# An antibody Fv against a Coriobacteriaceae transcriptional regulator

The target, a transcriptional regulator from Coriobacteriaceae or one domain of it: MPIVMRLDRVMADRKMSSLELAEKVGISPVNISRIKTGRLKGIRFSTLTAMCEALHCKPGDIIDYMSDDEYAEAFGAASGAEHDSGSSGRA

The starting Fv: VH: EVQLVESGGGLVQPGGSLKLSCAASGFTFKDAEVHWVRQASGKGLEWVGRIFLYDNDYATAYAASMRGRLTISRDDSKNTAFLQMNSLKSDDTAMYYCVIEVDDGVYQWGQGTLVTVSS VL: DIVMTQSPLSLSVTPGEPASISCRSSQSLLNQYGYNLLEWYLQKPGQSPQPLIYLASNRASGVPDRFSGSGSGTDFTLKIIRVEAEDAGTYYCMQDLPEPYTFGQGTRLEIK

This is the structural model for those sequences.
């Protein structure tokens, strides 16, 4: 959960479409969508390697870590958890 | 057209075993996560487990209530998923659904197969 | 496990009138990407569940625009602007953020 994929940002910087990346990496466009929405359940190192080669980037450009404090800063107002004591929700 | 057809349900005695199948067509089965969900008569829905894709080493997970009694598998060459159920109890009586994520957040359900555990 | 609570559990609506169903989760369903992992299903009598809404607010393919989903975090709503006879059945919300995936207890919609 704290690990996030910044794939959307890297693809935008490289002007890479989802279809083009899917073809270069050898995974389905649906799985690219899952990465972008955070529904991806895991990734092989071989897939990460192929992404880095296609996007001309380093693994650290794609894989990031979001702390609980960073999450709260980014989404605290939108989460709905702020006004419900039962949802104080540290993972 | 997406089609999911479960089979293998029936009447079984407590302690018995049963293997359910889910035959799929109309989409790229090998790219889809497969879940199993059950519904006892007149009751709500309960997730029982899932199997991931080849790219995730076909990793499985199971609900705590079913742990140790289920094995989920798939054969991508036959577009078929399986649910092996062992040590069945009367409270496992339910309609069992194959549930497949065919797009991001979009799940299709089969019509179900009934498992009745009764002496 | 995340507990999903629906209200009301039963609803009787005159054709052409609106309906509103609430779903509350015991934990936020808003992930690190800003998506709410909350889906709605309709189970018509004698049928399996069919998708209505995904990611809290998007209509599944073939779902009429009288259905809409809204909400974020822990509070979500399904609305039907003008109920039709074919809308009868049981509505479920489901979260698929962490495993085990969990469902609301269901809301039975009857048409008067």
């Amino acid at each position: 959960m704290p690990i996030v994929m910044r794939l959307d940002r890297v693809m935008a910087d490289r002007k890479m479409s989802s279809l083009e990346l899917a073809e270069k990496v050898g995974i389905s466009p649906v799985n690219i969508s899952r990465i972008k929405t955070g529904r991806l359940k895991g990734i092989r190192f071989s897939t990460l390697t192929a992404m880095c080669e296609a996007l001309h980037c380093k693994p650290g450009d794609i894989i990031d870590y979001m702390s609980d404090d960073e999450y709260a800063e980014a989404f605290g107002a939108a989460s709905g958890a702020e006004h419900d004591s039962g949802s104080s929700g540290r993972a | 057209e997406v089609q999911l057809v479960e089979s293998g349900g029936g009447l079984v005695q407590p302690g018995g075993s049963l293997k359910l199948s889910c035959a799929a067509s109309g989409f790229t089965f090998k790219d889809a996560e497969v879940h199993w969900v059950r519904q006892a008569s007149g009751k709500g829905l309960e997730w029982v487990g899932r199997i991931f894709l080849y790219d995730n080493d076909y990793a499985t997970a199971y609900a705590a209530s079913m742990r140790g009694r289920l094995t989920i598998s798939r054969d991508d060459s036959k577009n078929t998923a399986f649910l092996q159920m062992n040590s069945l109890k009367s409270d496992d009586t339910a309609m069992y659904y194959c549930v497949i994520e065919v797009d991001d957040g979009v799940y299709q359900w089969g019509q179900g197969t009934l498992v009745t555990v009764s002496s | 496990d995340i507990v999903m609570t629906q209200s009301p559990l039963s609803l009787s609506v005159t054709p052409g009138e609106p309906a509103s169903i609430s779903c509350r989760s015991s934990q936020s369903l808003l992930n690190q990407y800003g998506y709410n992992l909350l889906e709605w299903y309709l189970q018509k009598p004698g049928q399996s569940p069919q998708p209505l809404i995904y990611l809290a607010s998007n209509r599944a393919s073939g779902v009429p625009d009288r259905f809409s989903g809204s909400g974020s975090g822990t509070d979500f709503t399904l609305k039907i602007i003008r109920v039709e006879a074919e809308d009868a059945g049981t509505y479920y919300c489901m979260q698929d953020l962490p495993e085990p995936y969990t469902f609301g207890q269901g809301t039975r919609l009857e048409i008067k």

The site includes a largely helical stretch from V30 to T37, the following loop with R39, K41 and R44, and a patch where the N-terminus lies near M66, Y71 and F75. Binder residues are marked VH or VL, unmarked residues are the target's, and numbering is sequential along each chain.

All structures and binding changes here are computed, not measured. Each step edits the parent sequence, meaning the best design so far.

## CDR-L1 and CDR-H2

How do VH D55K and VL Q32I change binding?

They sharply erode predicted binding, and no reliable pose emerges. In the parent, VL Q32 hydrogen-bonds to the M1 backbone and rests against V4 and M66, while VH D55 grazes R44. Isoleucine cannot make that bond and lysine may repel R44, but the effects cannot be separated.

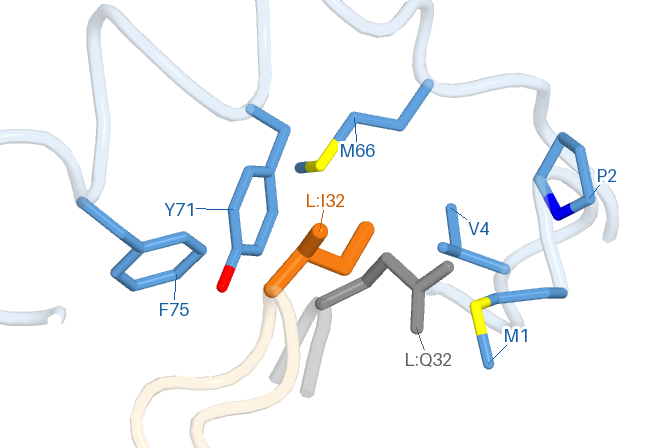
VL Q32I laid onto the parent's pose near M1, V4 and M66, with the old side chain gray, the new one orange and target residues blue. Throughout, dashed lines are the polar contacts of just the one model drawn; the discussion ignores those that don't recur across predictions.

Which binds more strongly, the parent or a variant with VL Q32I and VL Y33F?

The parent is predicted to be stronger. VL I32 lies against V4, Y71 and F75 but gives up the bond to M1. VL F33 stays on T37 and G38 but lacks the hydroxyl to bond with the M5 backbone. Greasy contact seems a poor substitute for these bonds.

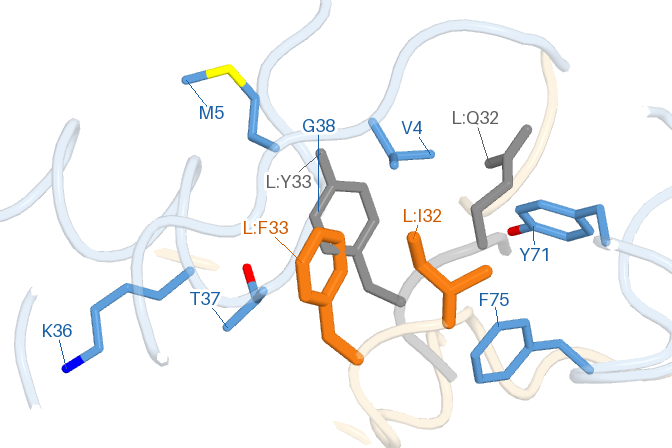
VL Y33F and VL Q32I with V4, M5, T37, G38, Y71 and F75.

Does VL N31L lose or gain affinity?

It loses a great deal of predicted affinity, and its placement becomes uncertain. VL N31 hydrogen-bonds to the T37 backbone. Leucine is similar in size but nonpolar, which points to that bond as an anchor.

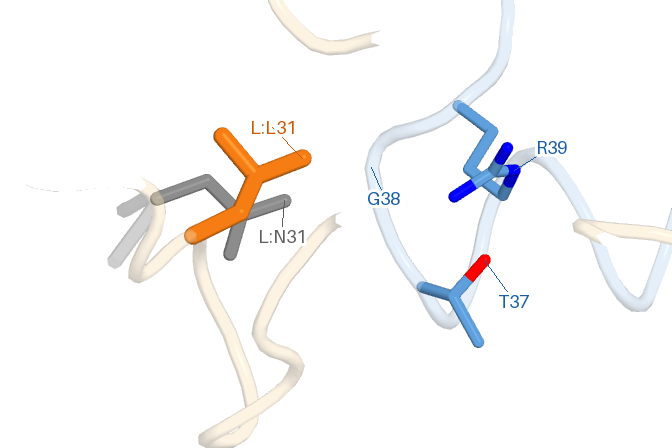
VL N31L laid onto the parent's pose beside T37, G38 and R39.

What does VL G34L do to binding?

It weakens modelled binding. The glycine only brushes F75, whereas leucine packs against F75 and A78. However, the pose shifts, breaking the hydrogen bonds from VL L30 to Y71 and VH Y107 to R39. The added bulk may cost more than it gains.

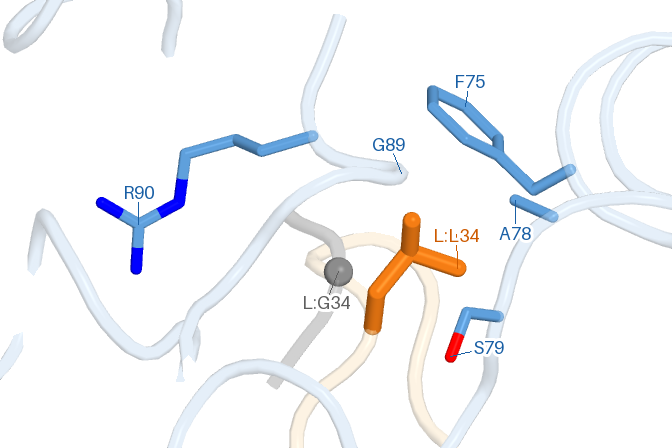
VL G34L with F75, A78 and S79.

How does VH D57Q rank against the parent?

The parent is expected to bind far more strongly, and the variant has no dependable pose. VH D57 forms a salt bridge with R44 that neutral glutamine cannot make, so charge probably matters here.

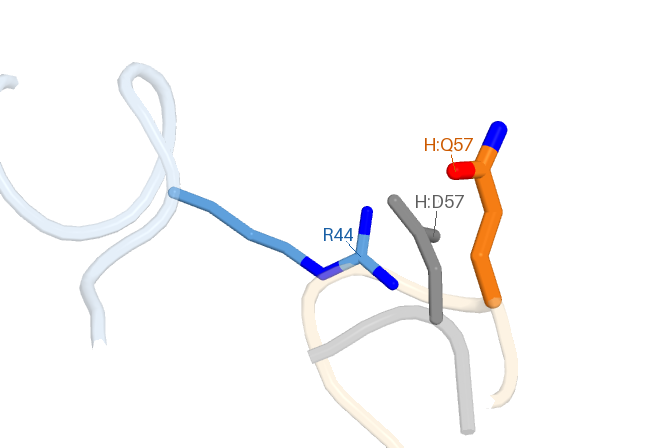
VH D57Q laid onto the parent's pose next to R44.

Is affinity gained or lost with VH D55S and VH D57S?

Predicted affinity is lost, again without a trustworthy pose. The serines remove the acids near R44, including its salt-bridge partner. The contacts do not explain why this costs less than VH D57Q alone.

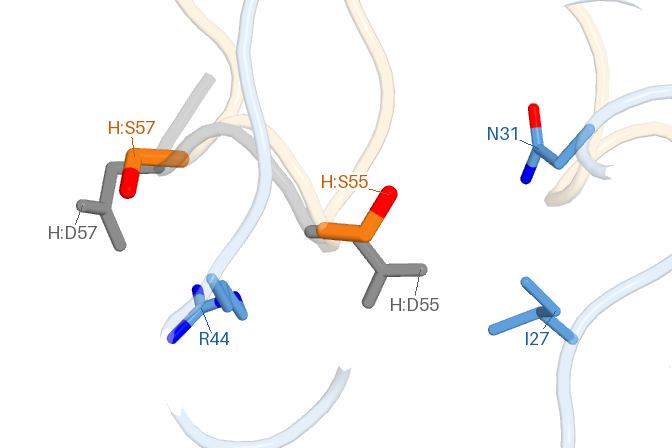
VH D55S and VH D57S with the target's I27, N31 and R44.

How does VL N31F affect binding?

It erodes predicted binding severely and leaves the pose unresolved. Like leucine, phenylalanine cannot replace the asparagine's hydrogen bond to the T37 backbone, and its ring needs more room.

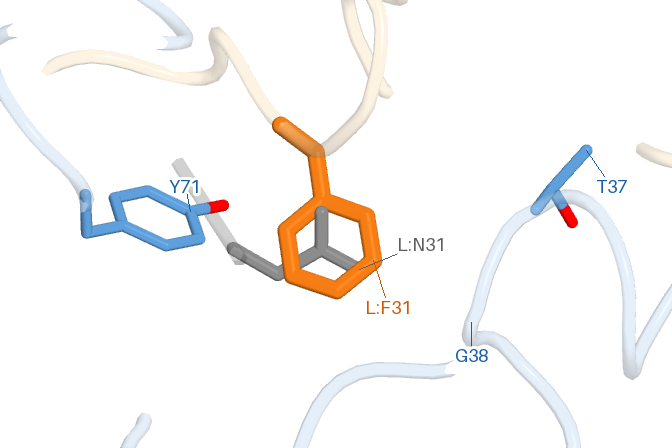
VL N31F with T37, G38 and Y71.

## CDR-H3 and the surrounding loops

Which ranks higher, the parent or VH E33T with VH E101Y?

The parent is far ahead in predicted binding, and the variant cannot be placed with confidence. VH E101 forms salt bridges with R34 and R39, while VH E33 only skims K41. Losing those bridges is the likelier cause, though neither edit is tried alone.

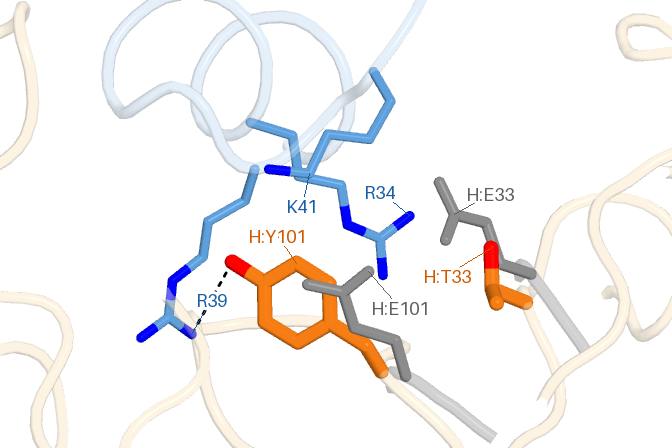
VH E101Y and VH E33T with R34, R39 and K41.

Do VH G105W and VL L30F raise or lower affinity?

They lower predicted affinity. Where glycine hardly reaches R39, tryptophan presses on T37 and R39, and neighbouring VH D104 loses its hold on T37, perhaps through crowding. VL F30 keeps the leucine's contacts with Y71 and F75 but drops those with A78 and S79.

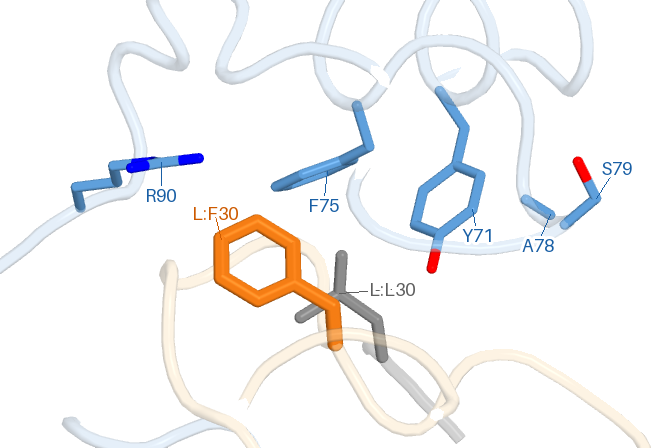
VL L30F with Y71, F75, A78 and S79.

What happens to binding with VH F52Y and VL Q32Y?

Predicted binding gets a boost, and the variant becomes the parent sequence. VH Y52 rests on K41 just as phenylalanine does. VL Y32 trades the bond to M1 for one to D68 and spreads across M1, P2, M66 and Y71, although VH Y107 loses its bond to R39. A broad ring with a polar tip plausibly suits this patch, but the credit belongs to the pair.

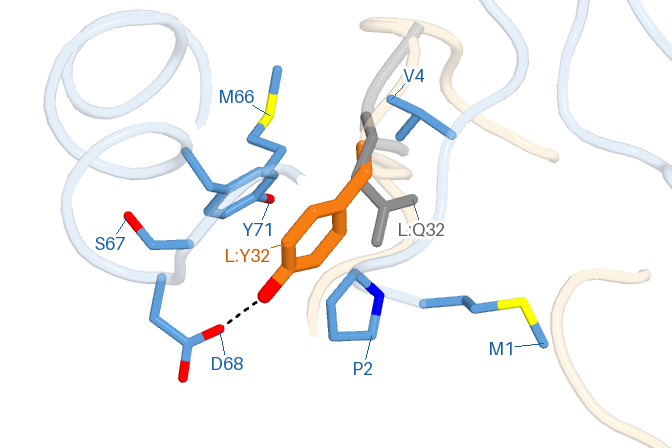
VL Q32Y with M1, P2, M66, D68 and Y71.

How does VH D103P with VL Y32S compare with the parent?

The parent binds more strongly in the model. Proline turns a glancing contact with V30 into packing, but VH D104 lets go of T37. VL S32 retains only Y71, apparently too short to span the patch or reach D68. VH Y107 regains its bond to R39, which does not make up the difference.

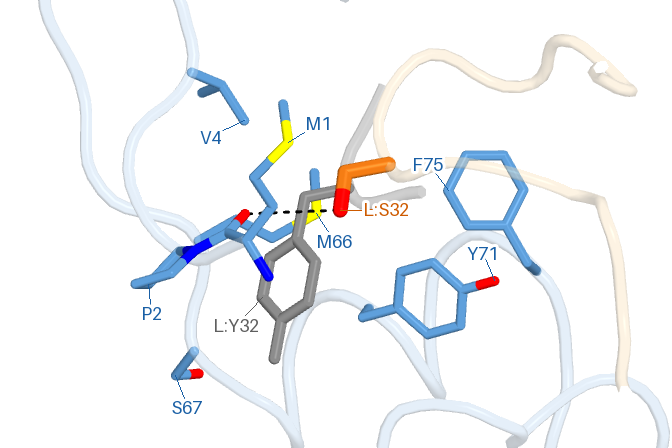
VL Y32S with M1, P2, M66 and Y71.

Do VH D104S and VL Y33Q gain or lose affinity?

They gain predicted affinity, and both are carried forward. VH S104 gives up the aspartate's salt bridge but hydrogen-bonds to T37 and R39, while VH D103 picks up a bond to S33. VL Q33 leaves V4 yet keeps the bond to the M5 backbone, which phenylalanine could not. That bond may matter more than the ring, though the edits are not separated.

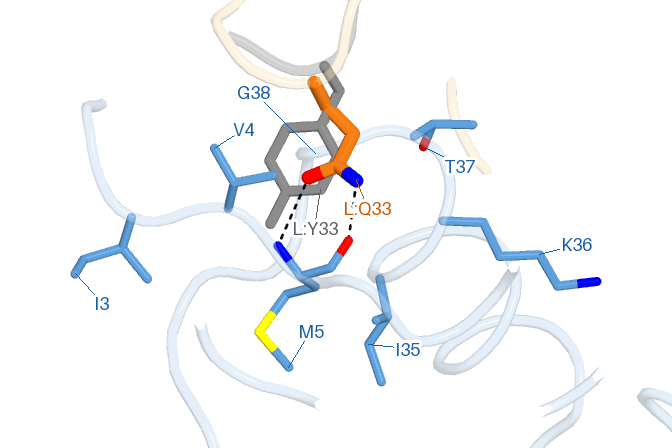
VL Y33Q with V4, M5, T37 and G38.

## CDR-H1, CDR-H2 and the S28 edge

How does VH D31E change binding?

It leaves predicted binding about as it is, so the parent stays. Either acid lies against S28 and bonds to R34 through its own backbone, so the extra length seems to matter little.

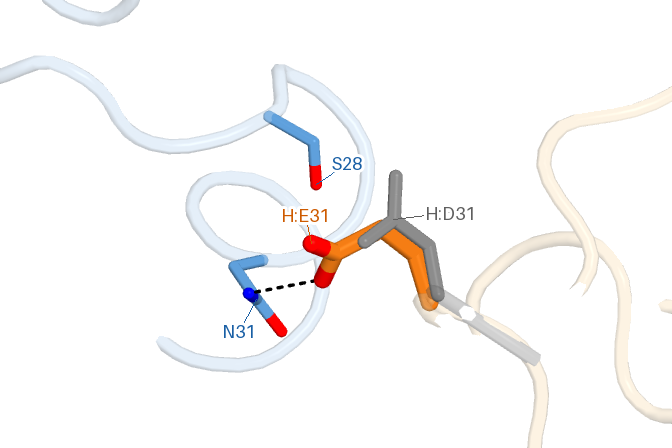
VH D31E beside the target's S28 and N31.

Which is stronger, the parent or VH D31F with VH N56G?

The parent is, by prediction. VH F31 still meets S28, but the backbone bond to R34 is gone. VH position 56 is marginal throughout, near K41 and G42 as asparagine and near R44 as glycine. The lost bond may be responsible, or glycine may loosen the loop.

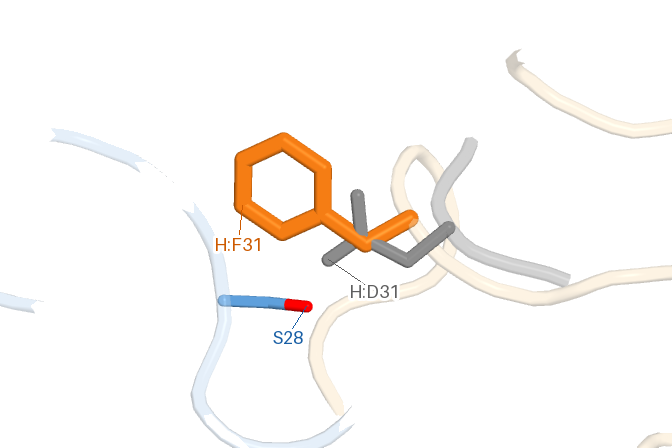
VH D31F beside S28.

## CDR-L1 and CDR-H3 around T37 and R39

Is affinity lost or gained with VL S28A and VL N31R?

Predicted affinity falls steeply. VL S28 only grazes Y71, and alanine makes no lasting contact. VL R31 abandons T37 and bonds to Y71 through its backbone; the pose shifts, and VL Y32 leaves M1, P2 and M66. Together with leucine and phenylalanine, this suggests the position needs a short polar side chain.

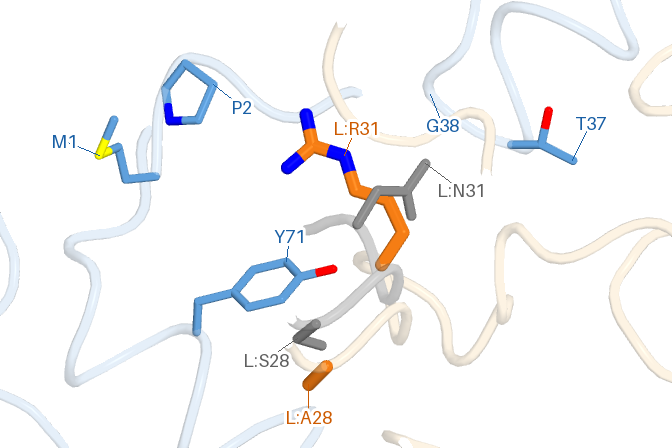
VL N31R and VL S28A with M1, P2, T37, G38 and Y71.

What is the effect of VL G34D on binding?

It erodes computed binding. Aspartate touches F75 as faintly as glycine does, while VL Y32 moves from M1 and P2 toward V4, M5 and G38. Since leucine also disturbs nearby contacts, the loop may depend on glycine's small size or backbone freedom.

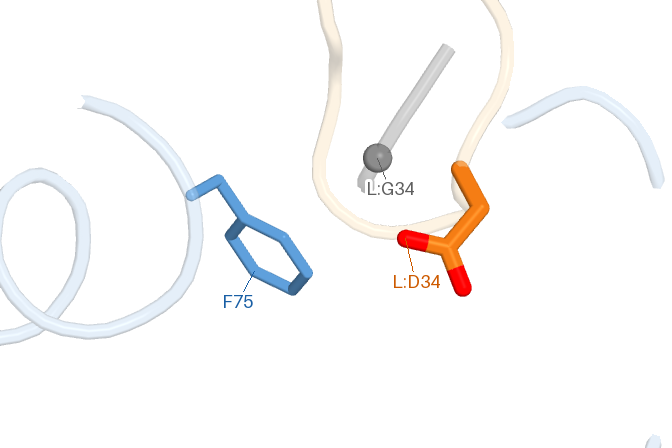
VL G34D beside F75.

Where does VH G105S rank against the parent?

The variant appears stronger in the prediction and replaces the parent. Serine turns a faint contact with R39 into a hydrogen bond, and VL D96 adds packing and a backbone bond to the same arginine. VH S104 loses its own bond to R39, and VH E33 loses a salt bridge with K41. A small hydroxyl seems to fit where tryptophan may crowd.

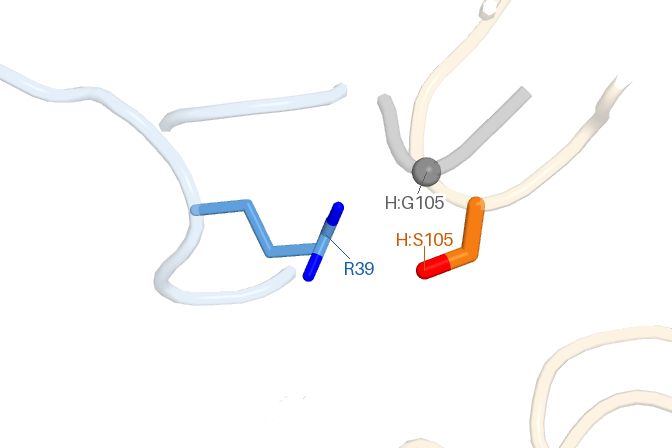
VH G105S beside R39.

## The whole interface

The best design carries VH F52Y, VH D104S, VH G105S, VL Q32Y and VL Y33Q. Its modelled interface is confident, and it is predicted to bind far better than the start.

Its sequence: VH: EVQLVESGGGLVQPGGSLKLSCAASGFTFKDAEVHWVRQASGKGLEWVGRIYLYDNDYATAYAASMRGRLTISRDDSKNTAFLQMNSLKSDDTAMYYCVIEVDSSVYQWGQGTLVTVSS VL: DIVMTQSPLSLSVTPGEPASISCRSSQSLLNYQGYNLLEWYLQKPGQSPQPLIYLASNRASGVPDRFSGSGSGTDFTLKIIRVEAEDAGTYYCMQDLPEPYTFGQGTRLEIK

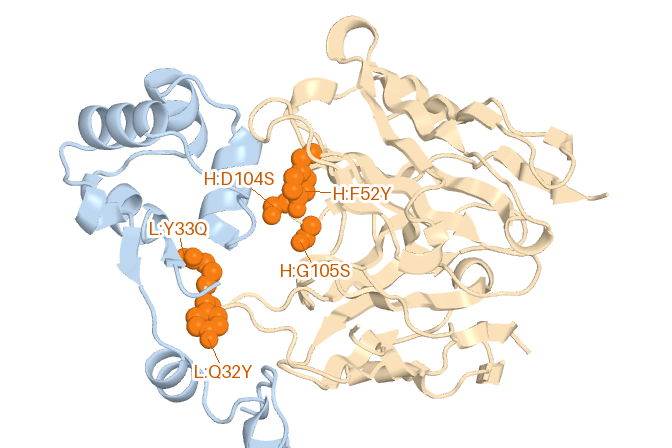
The final complex, with the target pale blue, the binder pale orange and side chains that differ from the start as orange spheres.

What does this target want from a binder?

The predictions favor acids facing its arginines: VH E101 for R34 and R39, VL D96 for R39, and VH D55 and VH D57 near R44, where VH D55 makes the salt bridge in the final model. Small hydroxyls at VH 104 and VH 105 suit T37 and R39, and either acid serves at VH 31.

In CDR-L1, they favor asparagine at VL 31 for the T37 backbone, tyrosine at VL 32 for the patch around M66 and D68, a hydrogen-bonding side chain at VL 33 for the M5 backbone, and glycine at VL 34. Several of these preferences rest on paired edits. The models disfavor removing the acids near R44, swapping backbone-binding polar groups for greasy ones, and adding bulk at VL 31, VL 34 or, less certainly, VH 105.